Scientist: The target is the ferrous iron transporter FeoA-like domain-containing protein from the Asgard group, possibly just one domain of it.

Target sequence: MKQLLLLIDIDENKIVLVKEISAGYKAQRFLADLGIHEGERIRVTKNDVGPVIVEVKGTRVAIGRGLAIKVKVLLEE

Starting minibinder sequence: EKEGKLKVAFVFGESPEDIAEDFLDVAKLIEGTDEDLEDIKENIFEQLKENGVSKEELEEAIKLLKGKDIKFLKIIIGWLKEYIKQ

Structure prediction before any mutation:
């Protein structure tokens, strides 16, 4: 059974499926404009100090930690 | 691997303390990146507008940031003062 995880907790070089974004409408719209929305797969490229950096559809996005704790994902490998 | 321009996504919380913490994240991003700082600044300004962050909130956040010994904070503070003057 796959467990729902927070983006902030995902190790580098993992691919995750975005399942839920519990942020407000403006933040959800902004993420969606960058390609980050429920049902999208993203790759975590850096997650050690500072923002979480992901890759989605060839675009690199640095996601602030305050937002990364509101993005729920399923780990896919 | 192709390195395109880096986009940023921050919430900028509803308190000066949360806003200051977000800018500490920005400082750490700047320290670890080779991206064009002007592009990062433009992204931050757009998000400050989109989130409706008041100039008063930013002024309070600047006071909190000045007490920190973090690299690149003077660049961040400069950006915030520029934004406030607009």
């Amino acid at each position: 059974m796959k467990q729902l995880l927070l983006l902030i907790d995902i190790d580098e070089n993992k691919i995750v499926l975005v399942k839920e974004i519990s942020a407000g409408y403006k933040a959800q719209r902004f993420l969606a404009d960058l390609g980050i929305h429920e049902g999208e797969r993203i790759r975590v490229t850096k997650n050690d100090v500072g923002p979480v950096i992901v890759e989605v559809k060839g675009t690199r996005v640095a996601i602030g930690r305050g937002l990364a704790i509101k993005v729920k994902v399923l780990l896919e490998e | 691997e192709k390195e395109g321009k880096l986009k940023v996504a921050f919430v900028f919380g509803e308190s000066p303390e949360d806003i200051a913490e977000d800018f500490l994240d920005v400082a750490k991003l700047i320290e670890g990146t080779d991206e064009d700082l002007e592009d990062i600044k433009e992204n931050i300004f757009e998000q400050l507008k989109e989130n409706g962050v008041s100039k008063e909130e930013l002024e309070e956040a600047i006071k909190l940031l000045k007490g920190k010994d973090i690299k690149f904070l003077k660049i961040i503070i400069g950006w915030l003062k520029e934004y406030i003057k607009q």

Colleague: All structures and binding effects here are computational predictions, with no experimental measurements behind them.

Scientist: What does Asn43→Gln do in the binder's second helix?

Colleague: It ranks far better and becomes the running best. Glutamine is one methylene longer, but neither residue keeps a steady contact with the target, so the contacts don't explain the gain.

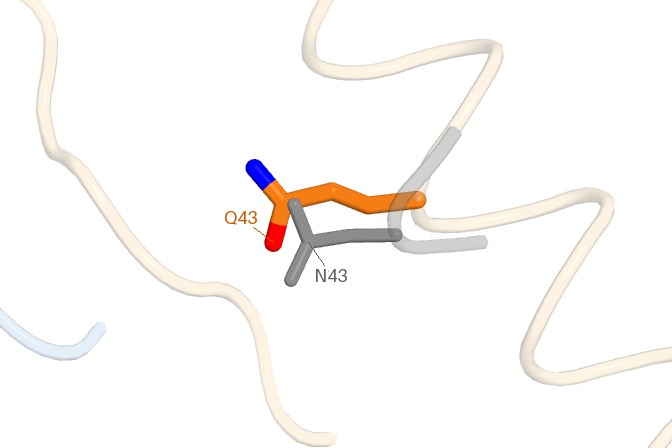
Asn43→Gln, with no target residue near enough to draw; close-ups show the old side chain in gray, the new in orange and target residues in blue. Here and below, any dashes link polar atoms that lie close in one sampled model; the discussion ignores those that don't recur across predictions.

Scientist: And Asp25→Gln, in the first helix?

Colleague: Predicted affinity is lower, so Asp25 stays. Both residues rest against the target's Gly50, Pro51 and Arg65, but only aspartate hydrogen-bonds to the Arg65 backbone. Its short, charged side chain probably fits that spot better than a longer, neutral amide.

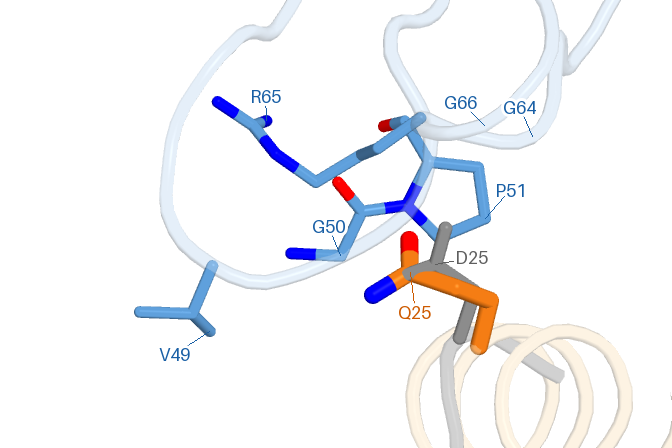
Asp25→Gln beside the target's Gly50, Pro51 and Arg65.

Scientist: How does Val11→Asp + Gly32→His fare?

Colleague: The pair is computed to be favorable, and both swaps are carried forward. In the loop after the binder's strand, Asp11 keeps valine's contact with the target's Leu67 and adds a salt bridge to Lys70. In the first helix, His32 reaches the target's Val49, where glycine had no steady contact. The binder's Glu3 also settles against the target's Arg60. This round alone can't divide the credit.

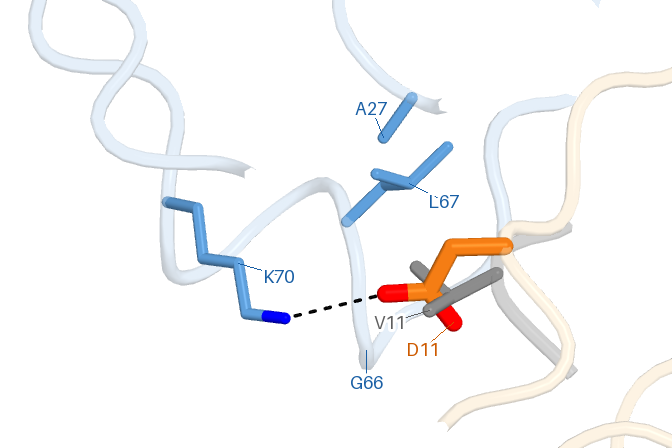
Val11→Asp near the target's Leu67 and Lys70.

Scientist: What about Glu50→Tyr, in the second helix?

Colleague: It is expected to enhance affinity and joins the running best. Glutamate formed a salt bridge with the target's Arg29. Tyrosine instead lies against the target's Lys26 and Phe30, with backbone-involving hydrogen bonds to Lys26. A salt bridge from the binder's Asp25 to the target's Arg65 also disappears. Covering nonpolar surface with a ring seems to outweigh those charge pairs.

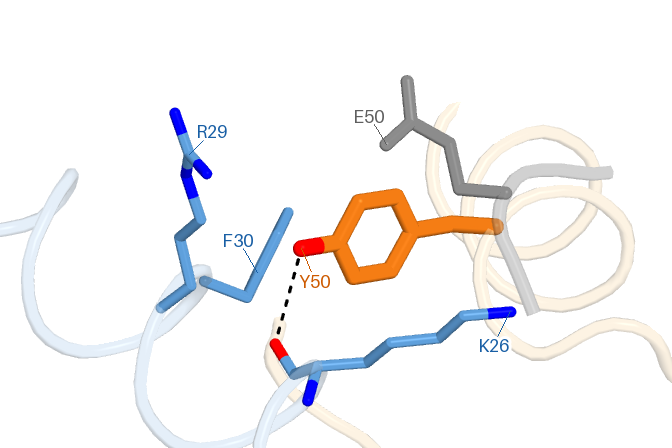
Glu50→Tyr with the target's Lys26, Arg29 and Phe30.

Scientist: Does Lys5→Asp, in the opening loop, change anything?

Colleague: It ranks about the same, so Lys5 remains. Lysine only grazes the target's Arg60, and aspartate grazes Thr59 and Arg60. An acid near arginine might look attractive, but no salt bridge forms, and the binder's Gly4 loses its backbone hydrogen bond to Arg60.

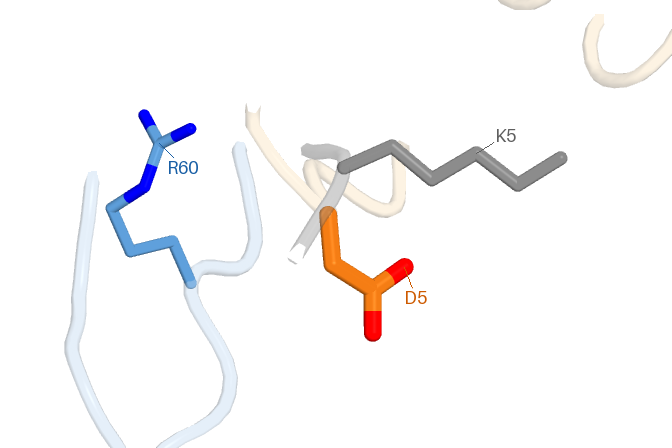
Lys5→Asp near the target's Arg60.

Scientist: And its neighbor, with Leu6→Ile?

Colleague: Predicted affinity is essentially unchanged, and Leu6 is kept. Leucine sits on the target's strand at Arg60, Val61 and Ala62. Isoleucine trades Val61 for Ile53, while the binder's Asp25 regains its salt bridge to Arg65. These equally sized hydrophobic side chains appear to cover the patch comparably.

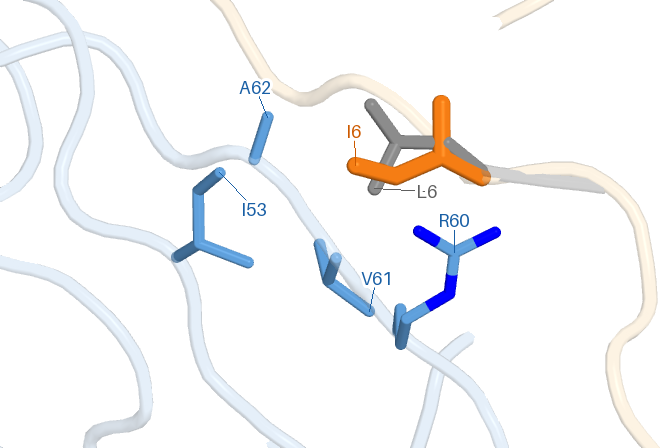
Leu6→Ile against the target's Ile53, Arg60, Val61 and Ala62.

Scientist: What happens with Leu6→Tyr?

Colleague: That ranks worse and is dropped. Tyrosine touches the target's Ile53 and Arg60 and hydrogen-bonds to Arg60, but leaves Val61 and Ala62. Although the binder's Ala9 picks up the target's Ile63, His32 loses Val49 and Glu35 loses its salt bridge to Arg60. The larger ring may be unsettling the surrounding fit.

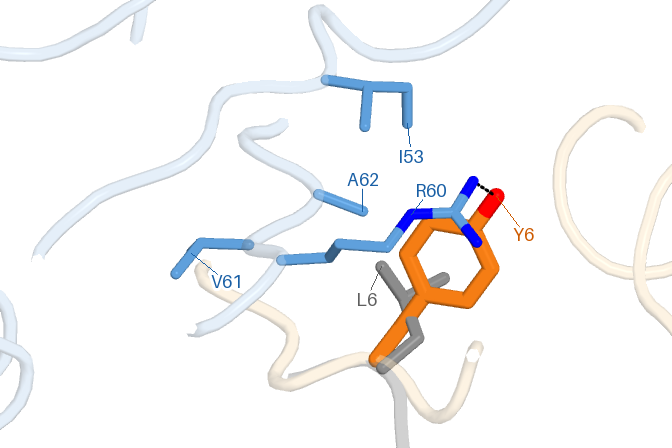
Leu6→Tyr beside the target's Ile53, Arg60, Val61 and Ala62.

Scientist: How about Glu1→Ser, at the binder's N-terminus?

Colleague: Predicted affinity is higher, so Ser1 enters the running best. Glutamate had no steady target contact, and serine merely brushes the target's Arg60, which is too little to explain the result.

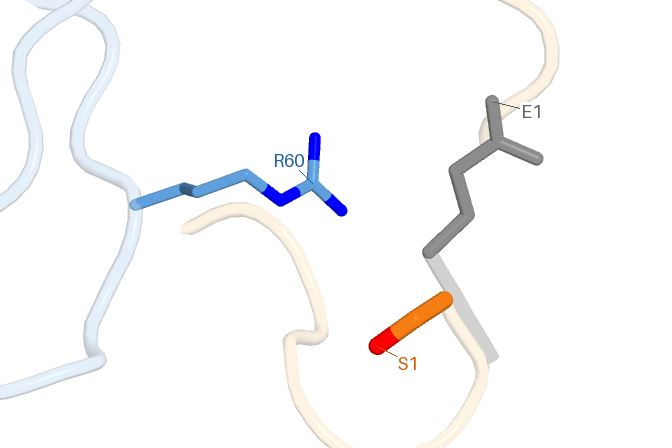
Glu1→Ser near the target's Arg60.

Scientist: What does Glu56→Lys do in the third helix?

Colleague: The ranking hardly moves, and Glu56 stays. Neither residue is in steady contact with the target, which is consistent with a charge reversal going unnoticed.

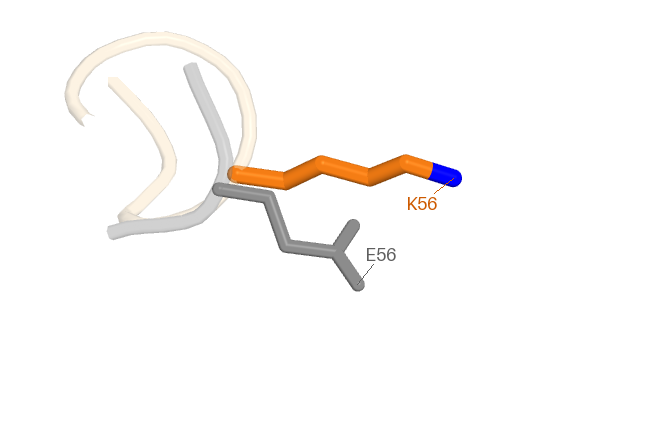
Glu56→Lys, with no target residue close enough to show.

Scientist: And Lys49→Arg, in the second helix?

Colleague: It is computed to be neutral and isn't adopted. The positive charge is preserved, and neither side chain engages the target consistently. The binder's Glu3 makes contact with the target's Arg60, without evident benefit.

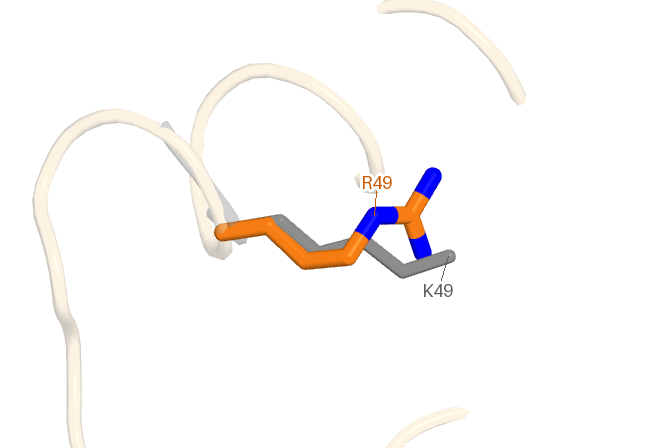
Lys49→Arg, with no target residue within drawing range.

Scientist: What comes of Leu6→Ile + Asp22→Asn?

Colleague: Together they are expected to reduce affinity, so neither is kept. Ile6 retains the target's Arg60, Val61 and Ala62 and adds Ile53. In the first helix, residue 22 just skims the target's Gly66 either way. Since Leu6→Ile alone was neutral earlier, suspicion falls on removing Asp22's charge, but that swap isn't tested alone and the contacts show no cause.

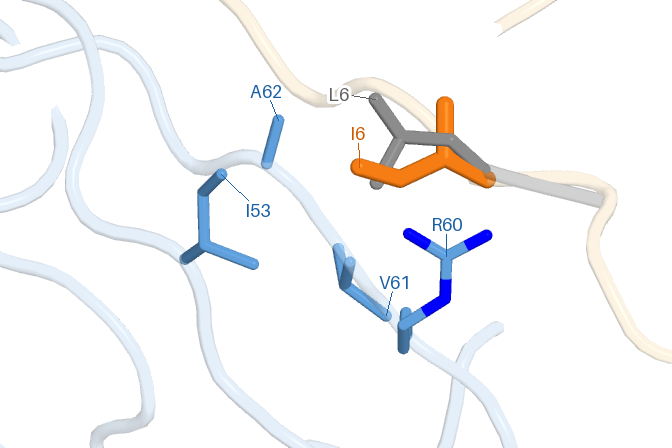
Leu6→Ile, from the paired swap, with the target's Ile53, Arg60, Val61 and Ala62.

Scientist: How does Lys5→Leu + Tyr50→Glu compare?

Colleague: It ranks worse than the running best and is set aside. Leu5, like lysine, scarcely reaches the target's Arg60. Glu50 keeps a backbone hydrogen bond to the target's Lys26, but loses tyrosine's other hydrogen bonding and its packing against Lys26 and Phe30. Given the earlier gain from Glu50→Tyr alone, losing the ring is the likelier cause.

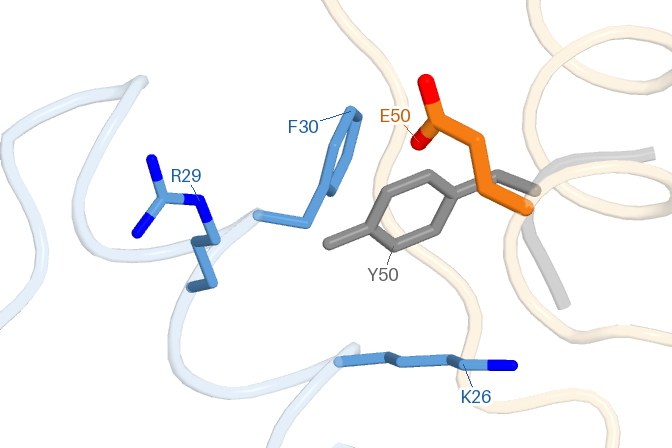
Tyr50→Glu near the target's Lys26, Arg29 and Phe30.

Scientist: What about Phe10→His, just past the binder's strand?

Colleague: Predicted affinity is far lower, so Phe10 stays. Phenylalanine covers the target's Pro51 and Gly64, whereas histidine holds only Gly64. The binder's Tyr50 also comes away from the target's Phe30. Proline rings stack well with aromatic faces, and the smaller, more polar imidazole is probably a poor substitute here.

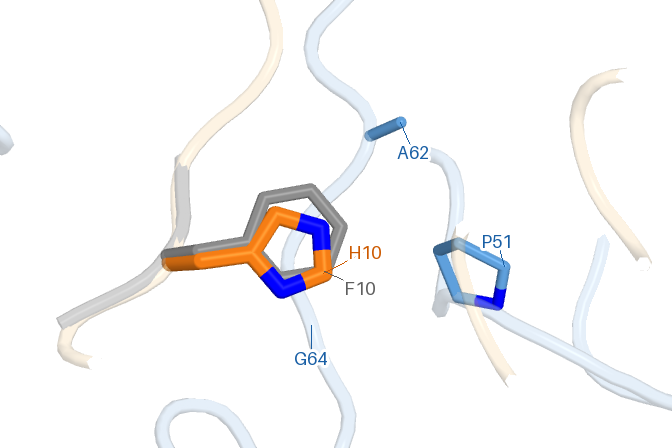
Phe10→His beside the target's Pro51, Ala62 and Gly64.

Scientist: And Leu6→Ala?

Colleague: It ranks far worse and is discarded. Alanine still touches the target's Arg60 but no longer reaches Val61 or Ala62. With isoleucine tolerated and tyrosine unfavorable, this position seems to need a medium-sized aliphatic side chain.

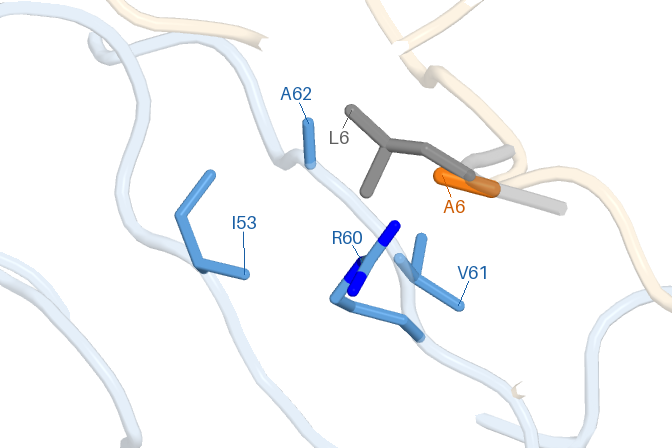
Leu6→Ala facing the target's Ile53, Arg60, Val61 and Ala62.

Scientist: What is the result of Lys28→Phe + Tyr50→Asp?

Colleague: The combination is computed to be unfavorable, leaving the running best unchanged. In the first helix, Phe28 adds the target's Val49 to lysine's contact with Gly50, while the binder's His32 loses Val49, perhaps displaced by the ring. Asp50 retains only a backbone hydrogen bond to the target's Lys26, giving up the packing on Lys26 and Phe30. That resembles the glutamate result, though either swap could contribute.

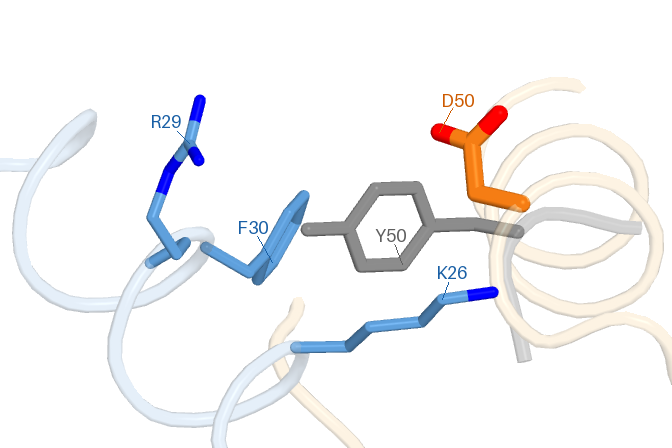
Tyr50→Asp with the target's Lys26, Arg29 and Phe30.

Scientist: What does Leu6→Tyr do now that Ser1 is present?

Colleague: Predicted affinity is again lower, and leucine stays. Tyrosine contacts the target's Ile53 and Arg60, this time without the hydrogen bond, and misses Val61 and Ala62. The binder's Phe10 loses Pro51, and His32 loses Val49. In both rounds the ring seems to disturb the binder's hold on that target loop.

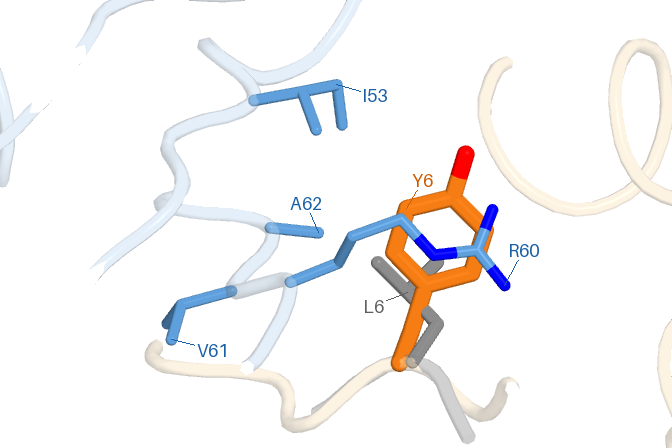
Leu6→Tyr near the target's Ile53, Arg60, Val61 and Ala62.

Scientist: How does Ala9→Leu, within the binder's strand, turn out?

Colleague: It is expected to reduce affinity, so Ala9 is retained. Both residues touch the target's Phe30 and make backbone hydrogen bonds with Ala62 and Gly64. Leucine also reaches Leu31 and Leu67, but the binder's Tyr50 loses a hydrogen bond to the target's Lys26 backbone. The extra bulk may crowd this hydrophobic spot, so more contact need not mean a better fit.

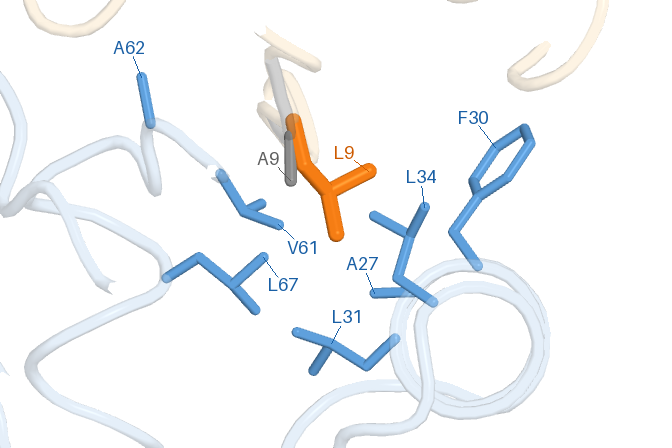
Ala9→Leu among the target's Phe30, Leu31, Ala62 and Leu67.

Scientist: And Asp11→Val?

Colleague: It ranks worse, and Asp11 stays. Valine preserves the contact with the target's Leu67 but cannot form the salt bridge to Lys70. This isolates position 11 from the earlier paired swap and suggests that the charge pair helps. His32's own contribution remains untested.

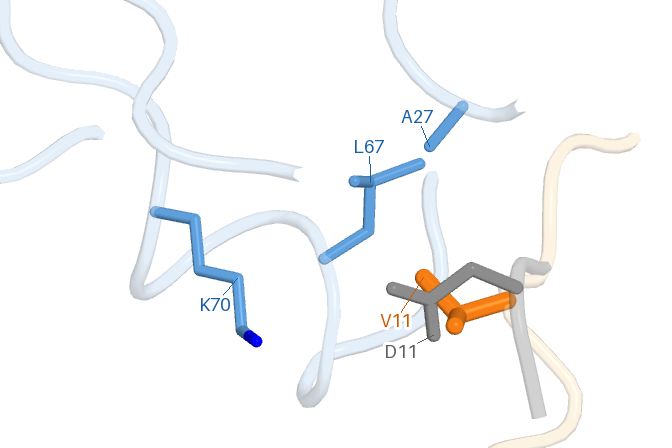
Asp11→Val near the target's Leu67 and Lys70.

Scientist: Which design is best overall?

Colleague: The one carrying Glu1→Ser + Val11→Asp + Gly32→His + Asn43→Gln + Glu50→Tyr. It ranks far better than the start, and its interface is predicted with confidence.

Final sequence: SKEGKLKVAFDFGESPEDIAEDFLDVAKLIEHTDEDLEDIKEQIFEQLKYNGVSKEELEEAIKLLKGKDIKFLKIIIGWLKEYIKQ

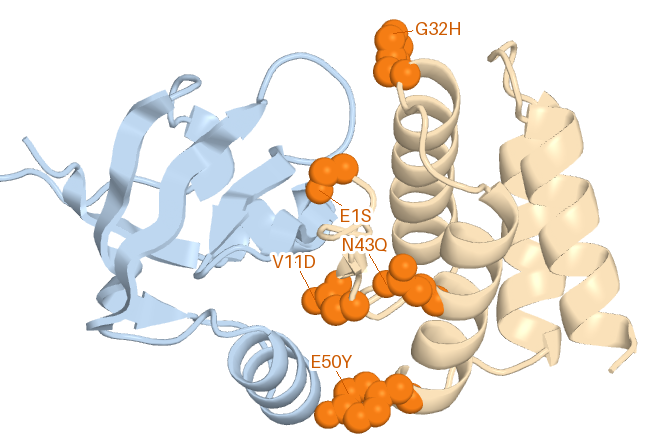
The final complex, with the target in pale blue, the binder in pale orange and side chains that differ from the start as orange spheres.

Scientist: So what does this target want from a binder?

Colleague: The predictions favor a strand that pairs with the target's edge, with the backbones of binder Lys7 and Ala9 bonding to target Arg60, Ala62 and Gly64. Along that stretch, they favor leucine or isoleucine at binder position 6, a small residue at 9, and phenylalanine at 10 over the target's Pro51. Tyrosine at binder position 50 covers the target's Lys26 and Phe30.

Around this core, they favor acids facing the target's basic residues: Asp11 at Lys70 and Asp25 at Arg65, whose backbone it also bonds. The binder's Glu35 pairs with Arg60, Leu29 rests on Pro51 and Ala62, and Gln47 on Phe30, though none of these is varied. Gln43 and Ser1 are favored for reasons the contacts don't reveal.

The predictions argue against alanine or tyrosine at binder position 6, leucine at 9, histidine at 10, losing the aspartate at 11 or 25, and an acid in place of Tyr50.